# Side-chain preferences of a minibinder against a DUF2505 protein

The site on this DUF2505 domain-containing protein from Actinomycetota posed a problem of mixed chemistry. Acidic and basic side chains lay close together on a helical surface, flanked by an exposed strand and a hydrophobic loop. A binder had to cover the nonpolar patches while compensating charged groups for the water it displaced.

The target sequence was: MFLMTDSTILVAPRELKDQVERASRVLLCEASTADRLAEDITFCEINYGQGIYSWLEVITSDSETFNKISRSSLKLRLPSGRESVVINFDLSLPFAFLARTLHTQEKYGVTWSCDTEVISGNSRIASVNLKFDTSISPITNQKTVDALSTGLRVSLLEWNQLNKIASQFLLSEEILDES

The starting design, a 94-residue helical minibinder, was: SRELRRAIKDYLDALDDVNDAFDDADEFREEYQNNGGGQEEWAELSAKFDRKHDKEKRAWDEVARVFRRERRRAGYSDDGADAALMKLLRRARR

Predicted complex (target, then binder):
């Protein structure tokens, strides 16, 4: 039998949120952006998986690309008085950065679809269609209940890579000079 | 200023409390992760993180508010304020 997988580790969802926020702030992301990314990635990891993976992939981008991706969810709104809208992004980006905001739209009677089938947080999205549809139901939060009560399993490799970045948060200059 | 120094101290204390919660989580994982630790213990750990994180976020909002106000009094814009605050906080951790 081949072992082709990395190990997993059990984490509290808030633990993941804290580490994404800290790691984002180490990378000089503004505090409000870091907060939003932390929420987006944690939601994605719980509901779709590959949230951490997608964040790790995107931080290797240049700052302009990272800024575009981290702000993409702000474009996700149905203008007042419209029955539908197609939102095109300048680039293809991971669903992880859109997932939470799209599901929030459902509270307001707005359904969504993407230009590609979403199978994970890393599914690449170039456009989103938003449509008013009062017949929809909100996503059930059973995955959130399960994660809060029994923990969230994430890739150990991805967790370790995230933590390596997050550990630099507010290190003193003396400690940084020693390393 | 005195207000800024107090806000810095409060933030760093709250951050230390969050770091302690991470140490508790590591201990929990070593003991119970593969044995499917109890839901009550896991829920308690999650609630602890929520309390510590909420305190840290409130403390951040306060130190950022005070810091930006003092920068404006000195003639600076808010541009780059978070980065400057991070540098100040790193120095204060000595």
């Amino acid at each position: 039998m081949f072992l082709m997988t990395d190990s997993t580790i059990l984490v509290a969802p808030r633990e993941l949120k804290d580490q994404v926020e800290r790691a984002s702030r180490v990378l000089l992301c503004e505090a409000s952006t870091a907060d939003r990314l932390a929420e987006d990635i944690t939601f994605c990891e719980i509901n779709y998986g590959q949230g951490i993976y997608s964040w790790l992939e995107v931080i290797t981008s240049d700052s302009e690309t990272f800024n575009k991706i981290s702000r993409s969810s702000l474009k996700l709104r149905l203008p007042s008085g419209r029955e539908s809208v197609v939102i095109n992004f300048d680039l293809s980006l991971p669903f992880a950065f859109l997932a939470r905001t799209l599901h929030t739209q459902e509270k307001y009677g707005v359904t969504w679809s993407c230009d590609t089938e979403v199978i994970s947080g890393n599914s690449r999205i170039a456009s989103v269609n938003l449509k008013f549809d009062t017949s929809i139901s909100p996503i059930t939060n059973q995955k959130t209940v399960d994660a809060l009560s029994t923990g969230l399993r994430v890739s150990l490799l991805e967790w370790n890579q995230l933590n390596k970045i997050a550990s630099q948060f507010l290190l003193s200059e003396e400690i940084l000079d020693e390393s | 200023s005195r207000e800024l120094r107090r806000a810095i101290k409060d933030y760093l204390d709250a951050l230390d409390d969050v770091n302690d919660a991470f140490d508790d989580a590591d201990e929990f994982r070593e003991e119970y992760q593969n044995n499917g630790g109890g839901q009550e213990e896991w829920a308690e750990l999650s609630a602890k993180f929520d309390r510590k994180h909420d305190k840290e976020k409130r403390a951040w909002d306060e130190v950022a508010r005070v810091f930006r106000r003092e920068r404006r009094r000195a003639g600076y814009s808010d541009d780059g304020a978070d980065a400057a605050l991070m540098k100040l906080l790193r120095r204060a951790r000595r």

All structures and binding effects described here were computed, and none was measured. Each round mutated the running best, initially the starting design, and mutations always refer to binder residues.

## The charged helix and the hydrophobic loop

Round 1 tested F49H in binder helix 2, where phenylalanine rested against target R14 and E15. The mutation was predicted to be neutral and was not kept. Histidine preserved both contacts and hydrogen-bonded to target D18, a gain perhaps offset by packing lost elsewhere.

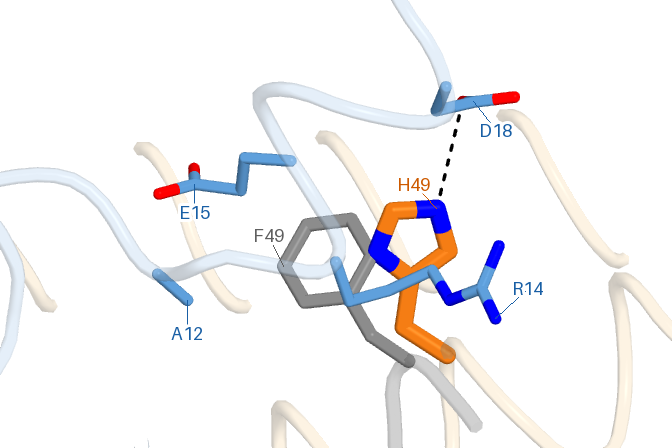
F49H beside target R14, E15 and D18, with the old side chain gray, the new one orange and target residues blue. Throughout, dashed lines are the polar contacts of just the one model drawn; the text goes by what most predictions agree on, which may be fewer bonds.

Round 2 introduced R91V in helix 3, replacing an arginine that paired with target E173. Predicted affinity was essentially unchanged, and the starting design stayed. Valine found no lasting partner, suggesting that the salt bridge had contributed little.

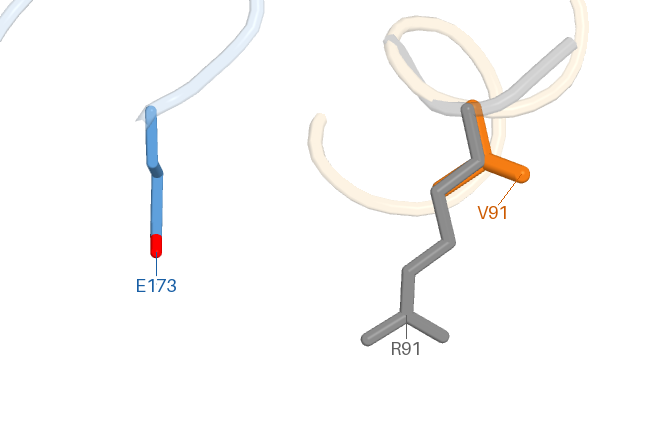
R91V with target E173.

In round 3, L89V shortened a helix 3 side chain that lay against target L170. The variant ranked far worse. It could not be placed reliably on the target, so no contacts explained the result, although the shorter, β-branched valine may have suited both the contact and the helix less well.

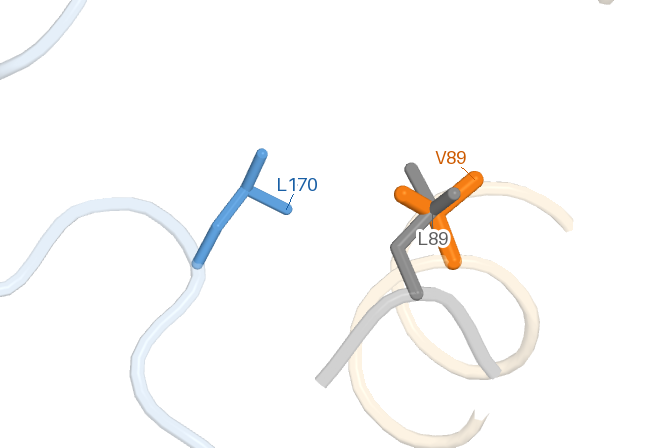
L89V with target L170.

Round 4 made H53K in helix 2, where histidine touched target R14 and hydrogen-bonded to D18. Predicted affinity rose sharply, and the variant became the running best. Lysine formed salt bridges with both D18 and E21 of the target. Its reach and full positive charge probably suited this acidic pair well enough to outweigh repulsion from nearby target R22.

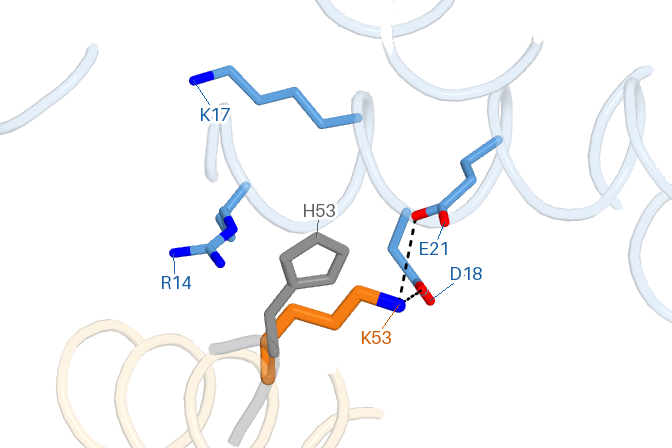
H53K among target R14, K17, D18 and E21.

Round 5 added a hydroxyl through F49Y, on a ring now contacting target R14, E15 and D18. The mutation was predicted to be strongly deleterious. Tyrosine hydrogen-bonded to D18, as histidine had, but lost the E15 contact. The larger ring substituent may have disturbed packing or competed with binder K53 for D18.

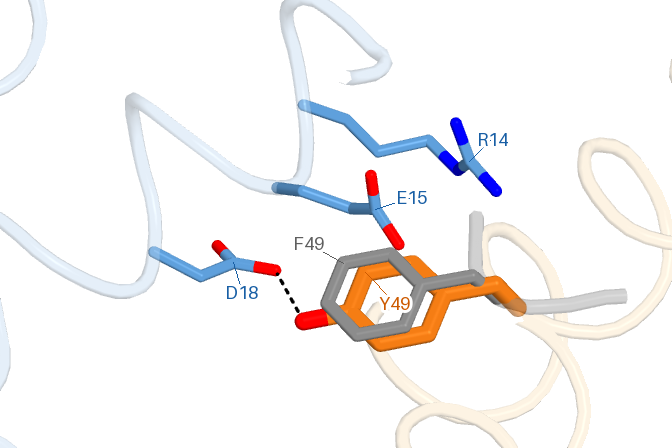
F49Y with target R14, E15 and D18.

In round 6, K53Q replaced the lysine bridging target D18 and E21 with a neutral amide. The modelled interaction became much weaker. The binder adopted a different pose, with glutamine only grazing target R71, which suggested that the charge had helped to position it.

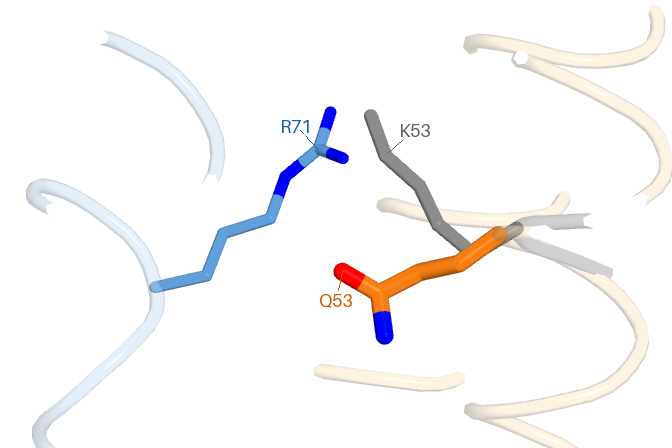
K53Q near target R71, with the old binder superimposed on the new pose.

## The strand edge and the surface around target A31

Round 7 placed Q33Y in the loop after helix 1, where glutamine touched target L10 and hydrogen-bonded to the T8 backbone. The variant underperformed in silico. Tyrosine kept that bond and leaned against T8 but left L10, so the ring probably fitted this strand less well than the flexible amide.

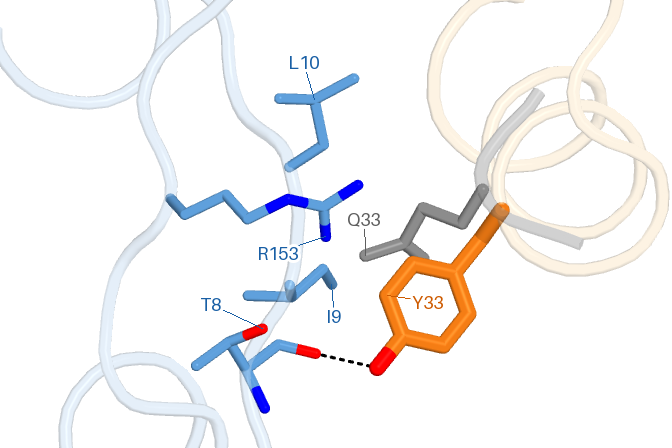
Q33Y with target T8, I9, L10 and R153.

Round 8 combined L15Q/K53A, altering a helix 1 leucine that met target F169 and the lysine paired with target D18 and E21. Predicted affinity fell steeply. Glutamine merely brushed target R22, F169 and L170, while alanine contacted R14 but could form neither salt bridge. Both hydrophobic and ionic losses plausibly contributed, in unknown shares.

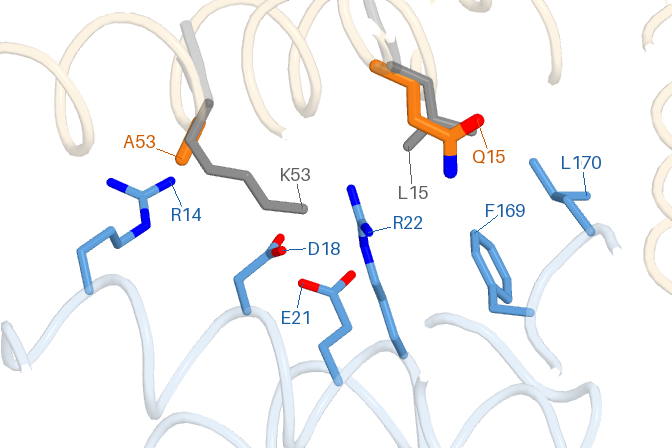
L15Q/K53A with target R14, D18, E21, R22, F169 and L170.

In round 9, D82E lengthened a helix 3 aspartate that hydrogen-bonded to the backbone of target A31. This variant ranked better and became the running best. Glutamate retained the bond and also packed against target E30 and A31, probably because the extra methylene improved its reach.

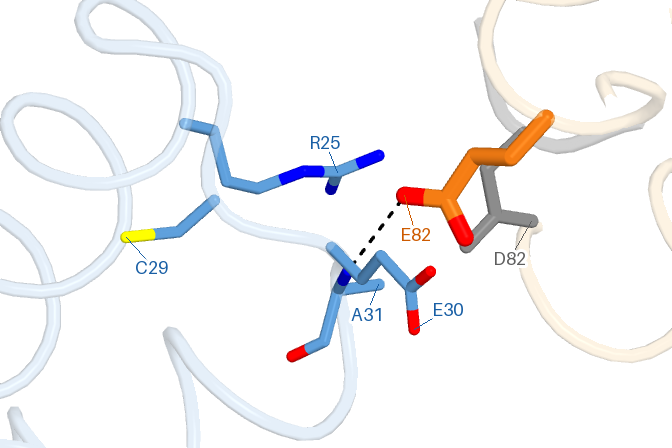
D82E beside target R25, C29, E30 and A31.

Round 10 tested F22M/E82Y, changing that glutamate along with a helix 1 phenylalanine seated against target E15, Q19 and W159. The pair underperformed by a wide margin in silico. Methionine made only glancing contacts, while tyrosine exchanged the A31 bond for hydrogen bonds to target R25 and the C29 backbone. Binder D54 also lost its salt bridge to target R14. Reduced packing at position 22 was a plausible cause, but neither mutation was tested alone.

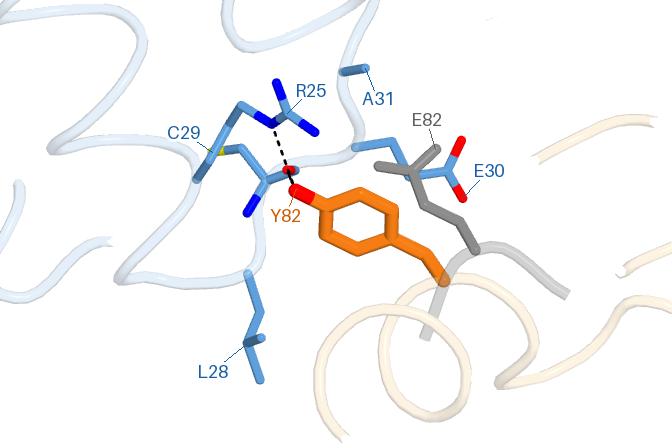
E82Y with target R25, L28, C29, E30 and A31.

In round 11, R29K/Q33H replaced two residues that hydrogen-bonded to the backbone of target L10; the helix 1 arginine also touched target I9 and paired with E15. The variant ranked far worse. Lysine kept the salt bridge and histidine touched L10, but neither bonded to the strand backbone. Charge alone was apparently insufficient here, although the two effects could not be separated.

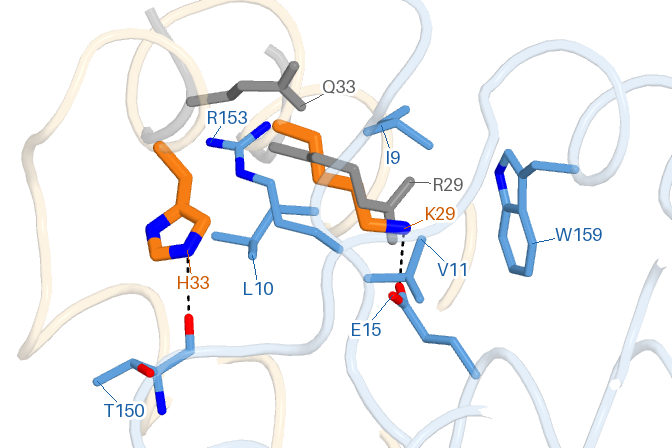
R29K/Q33H near target I9, L10, V11 and E15.

## The flanking loops and the patch around target L10

Round 12 made R90V in helix 3, where arginine lay along target L170. The modelled interaction weakened greatly. Valine met target F169 in a shifted pose, and binder Y11 and M86 both lost contact with L170. The long arginine side chain may have helped to seat the binder against this loop.

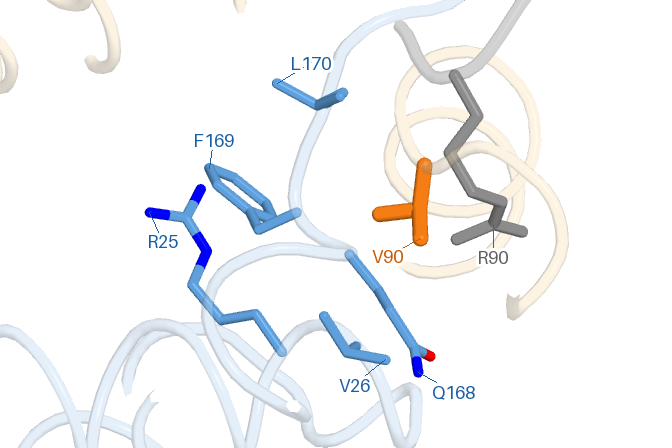
R90V near target Q168, F169 and L170, with the old binder superimposed on the new pose.

Round 13 tested Q39E at a helix 2 glutamine that hydrogen-bonded to the backbone of target S149. Predicted affinity dropped sharply. Glutamate made no persistent contact, and the pose moved. A likely reason was that a carboxylate, unlike an amide, cannot donate a hydrogen bond to a backbone carbonyl.

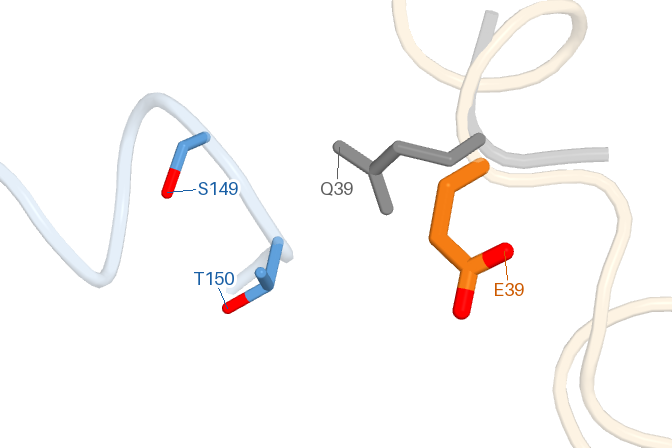
Q39E with target S149 and T150.

In round 14, Y32A removed a helix 1 ring that rested on target L10. The mutation was predicted to be neutral and was not carried forward. Alanine had no steady partner, but binder W42 gained contacts with target L10 and G151, possibly compensating.

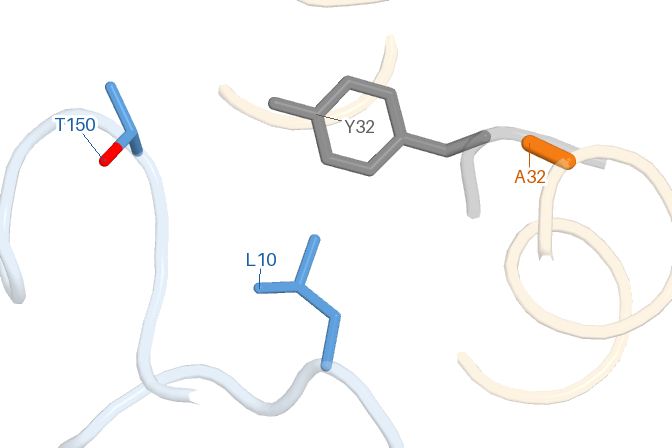
Y32A with target L10 and T150.

Round 15 combined F28W/Y32N in helix 1, where phenylalanine had no stable target contact and tyrosine touched target L10. The pair outperformed the running best in silico and replaced it. Asparagine left L10, but binder W28 and W42 now covered it, and binder Q33 and N34 gained hydrogen bonds to target R153. The larger indole may have taken over the tyrosine's packing role, though neither mutation could be credited alone.

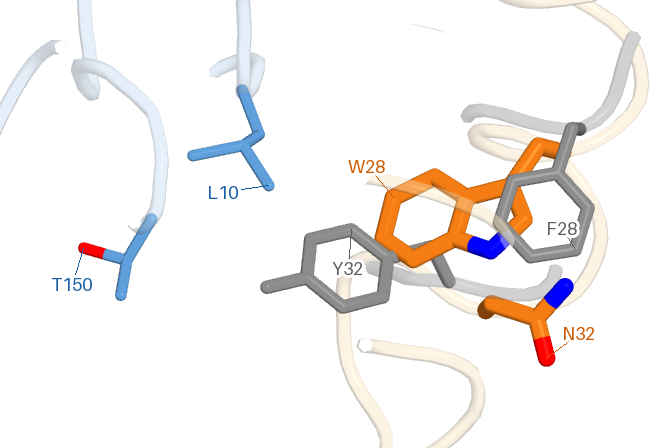
F28W/Y32N beside target L10 and T150.

In round 16, D54S/L89A altered a helix 2 aspartate paired with target R14 and a leucine that now only skimmed target L170. Together they were predicted to be strongly deleterious. Serine reduced the salt bridge to a hydrogen bond, alanine scarcely reached target L171, and binder L15, F22 and Q33 each lost packing. As with L89V, a smaller residue may have supported helix 3 poorly, but the lost charge could also have mattered.

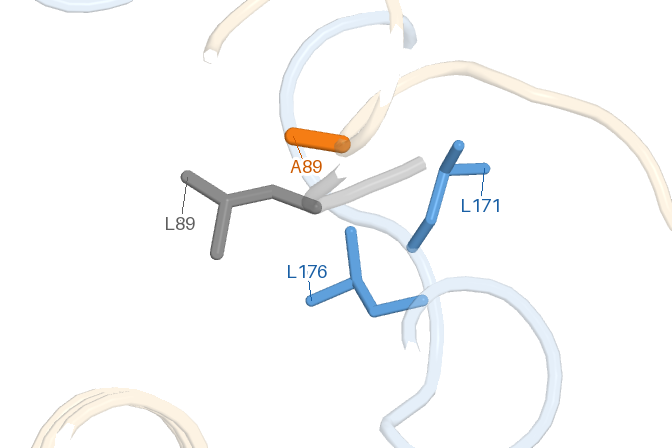
L89A near target L171 and L176, with the old binder superimposed on the new pose.

Round 17 made W42F in helix 2, where tryptophan spanned target L10, V11, A12, T150 and G151. The variant ranked about the same, and tryptophan was retained. Phenylalanine kept all these contacts except G151, suggesting that a smaller aromatic ring sufficed.

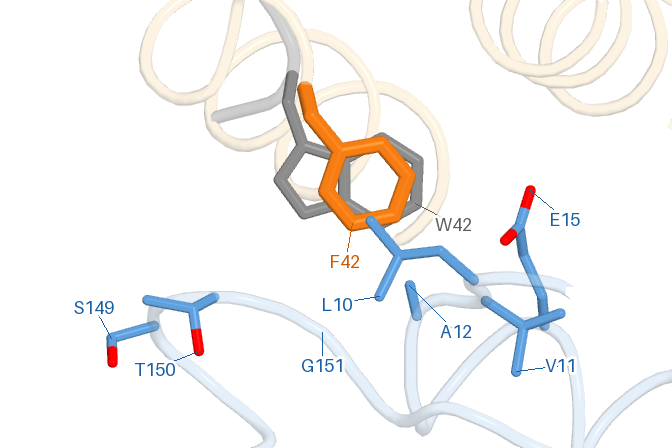
W42F among target L10, V11, A12, T150 and G151.

## The interface as a whole

The best design overall carried F28W/Y32N/H53K/D82E. It ranked far better than the start and had a confidently predicted interface.

Its sequence was: SRELRRAIKDYLDALDDVNDAFDDADEWREENQNNGGGQEEWAELSAKFDRKKDKEKRAWDEVARVFRRERRRAGYSDDGAEAALMKLLRRARR

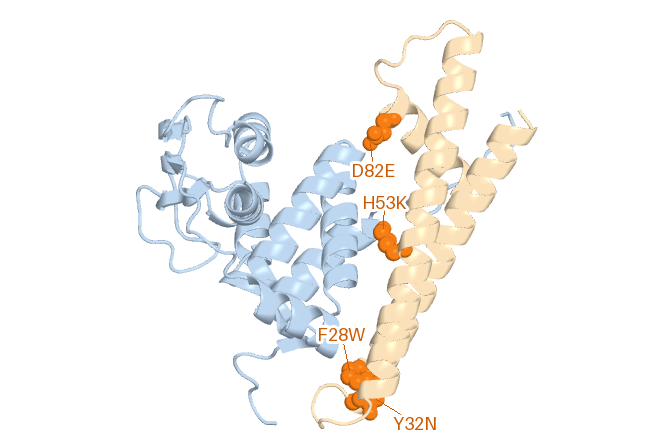
The final complex, with the target pale blue, the binder pale orange and side chains differing from the start as orange spheres.

On the charged helix, the predictions favored complementary charges, most clearly a lysine at binder position 53 reaching target D18 and E21. The preferred design also held D50 and D54 against target R14, with phenylalanines at 22 and 49 packed alongside. Near target A31, glutamate at binder position 82 was preferred to aspartate.

Along the strand and its neighboring surface, the predictions favored keeping the hydrogen-bond donors R29, Q33 and Q39 of the binder. They also favored aromatic cover for target L10, from tryptophan or phenylalanine at binder position 42 and from W28 combined with N32. At the hydrophobic loop, binder Y11, L15, M86 and R90 covered target F169 and L170, with leucine preferred nearby at 89.

The predictions argued against a neutral residue at 53, tyrosine at 33 or 49, an acid at 39, and valine at 89 or 90. The salt bridge from position 91 and the ring at 32 appeared dispensable, and an added hydrogen bond did not by itself raise predicted affinity.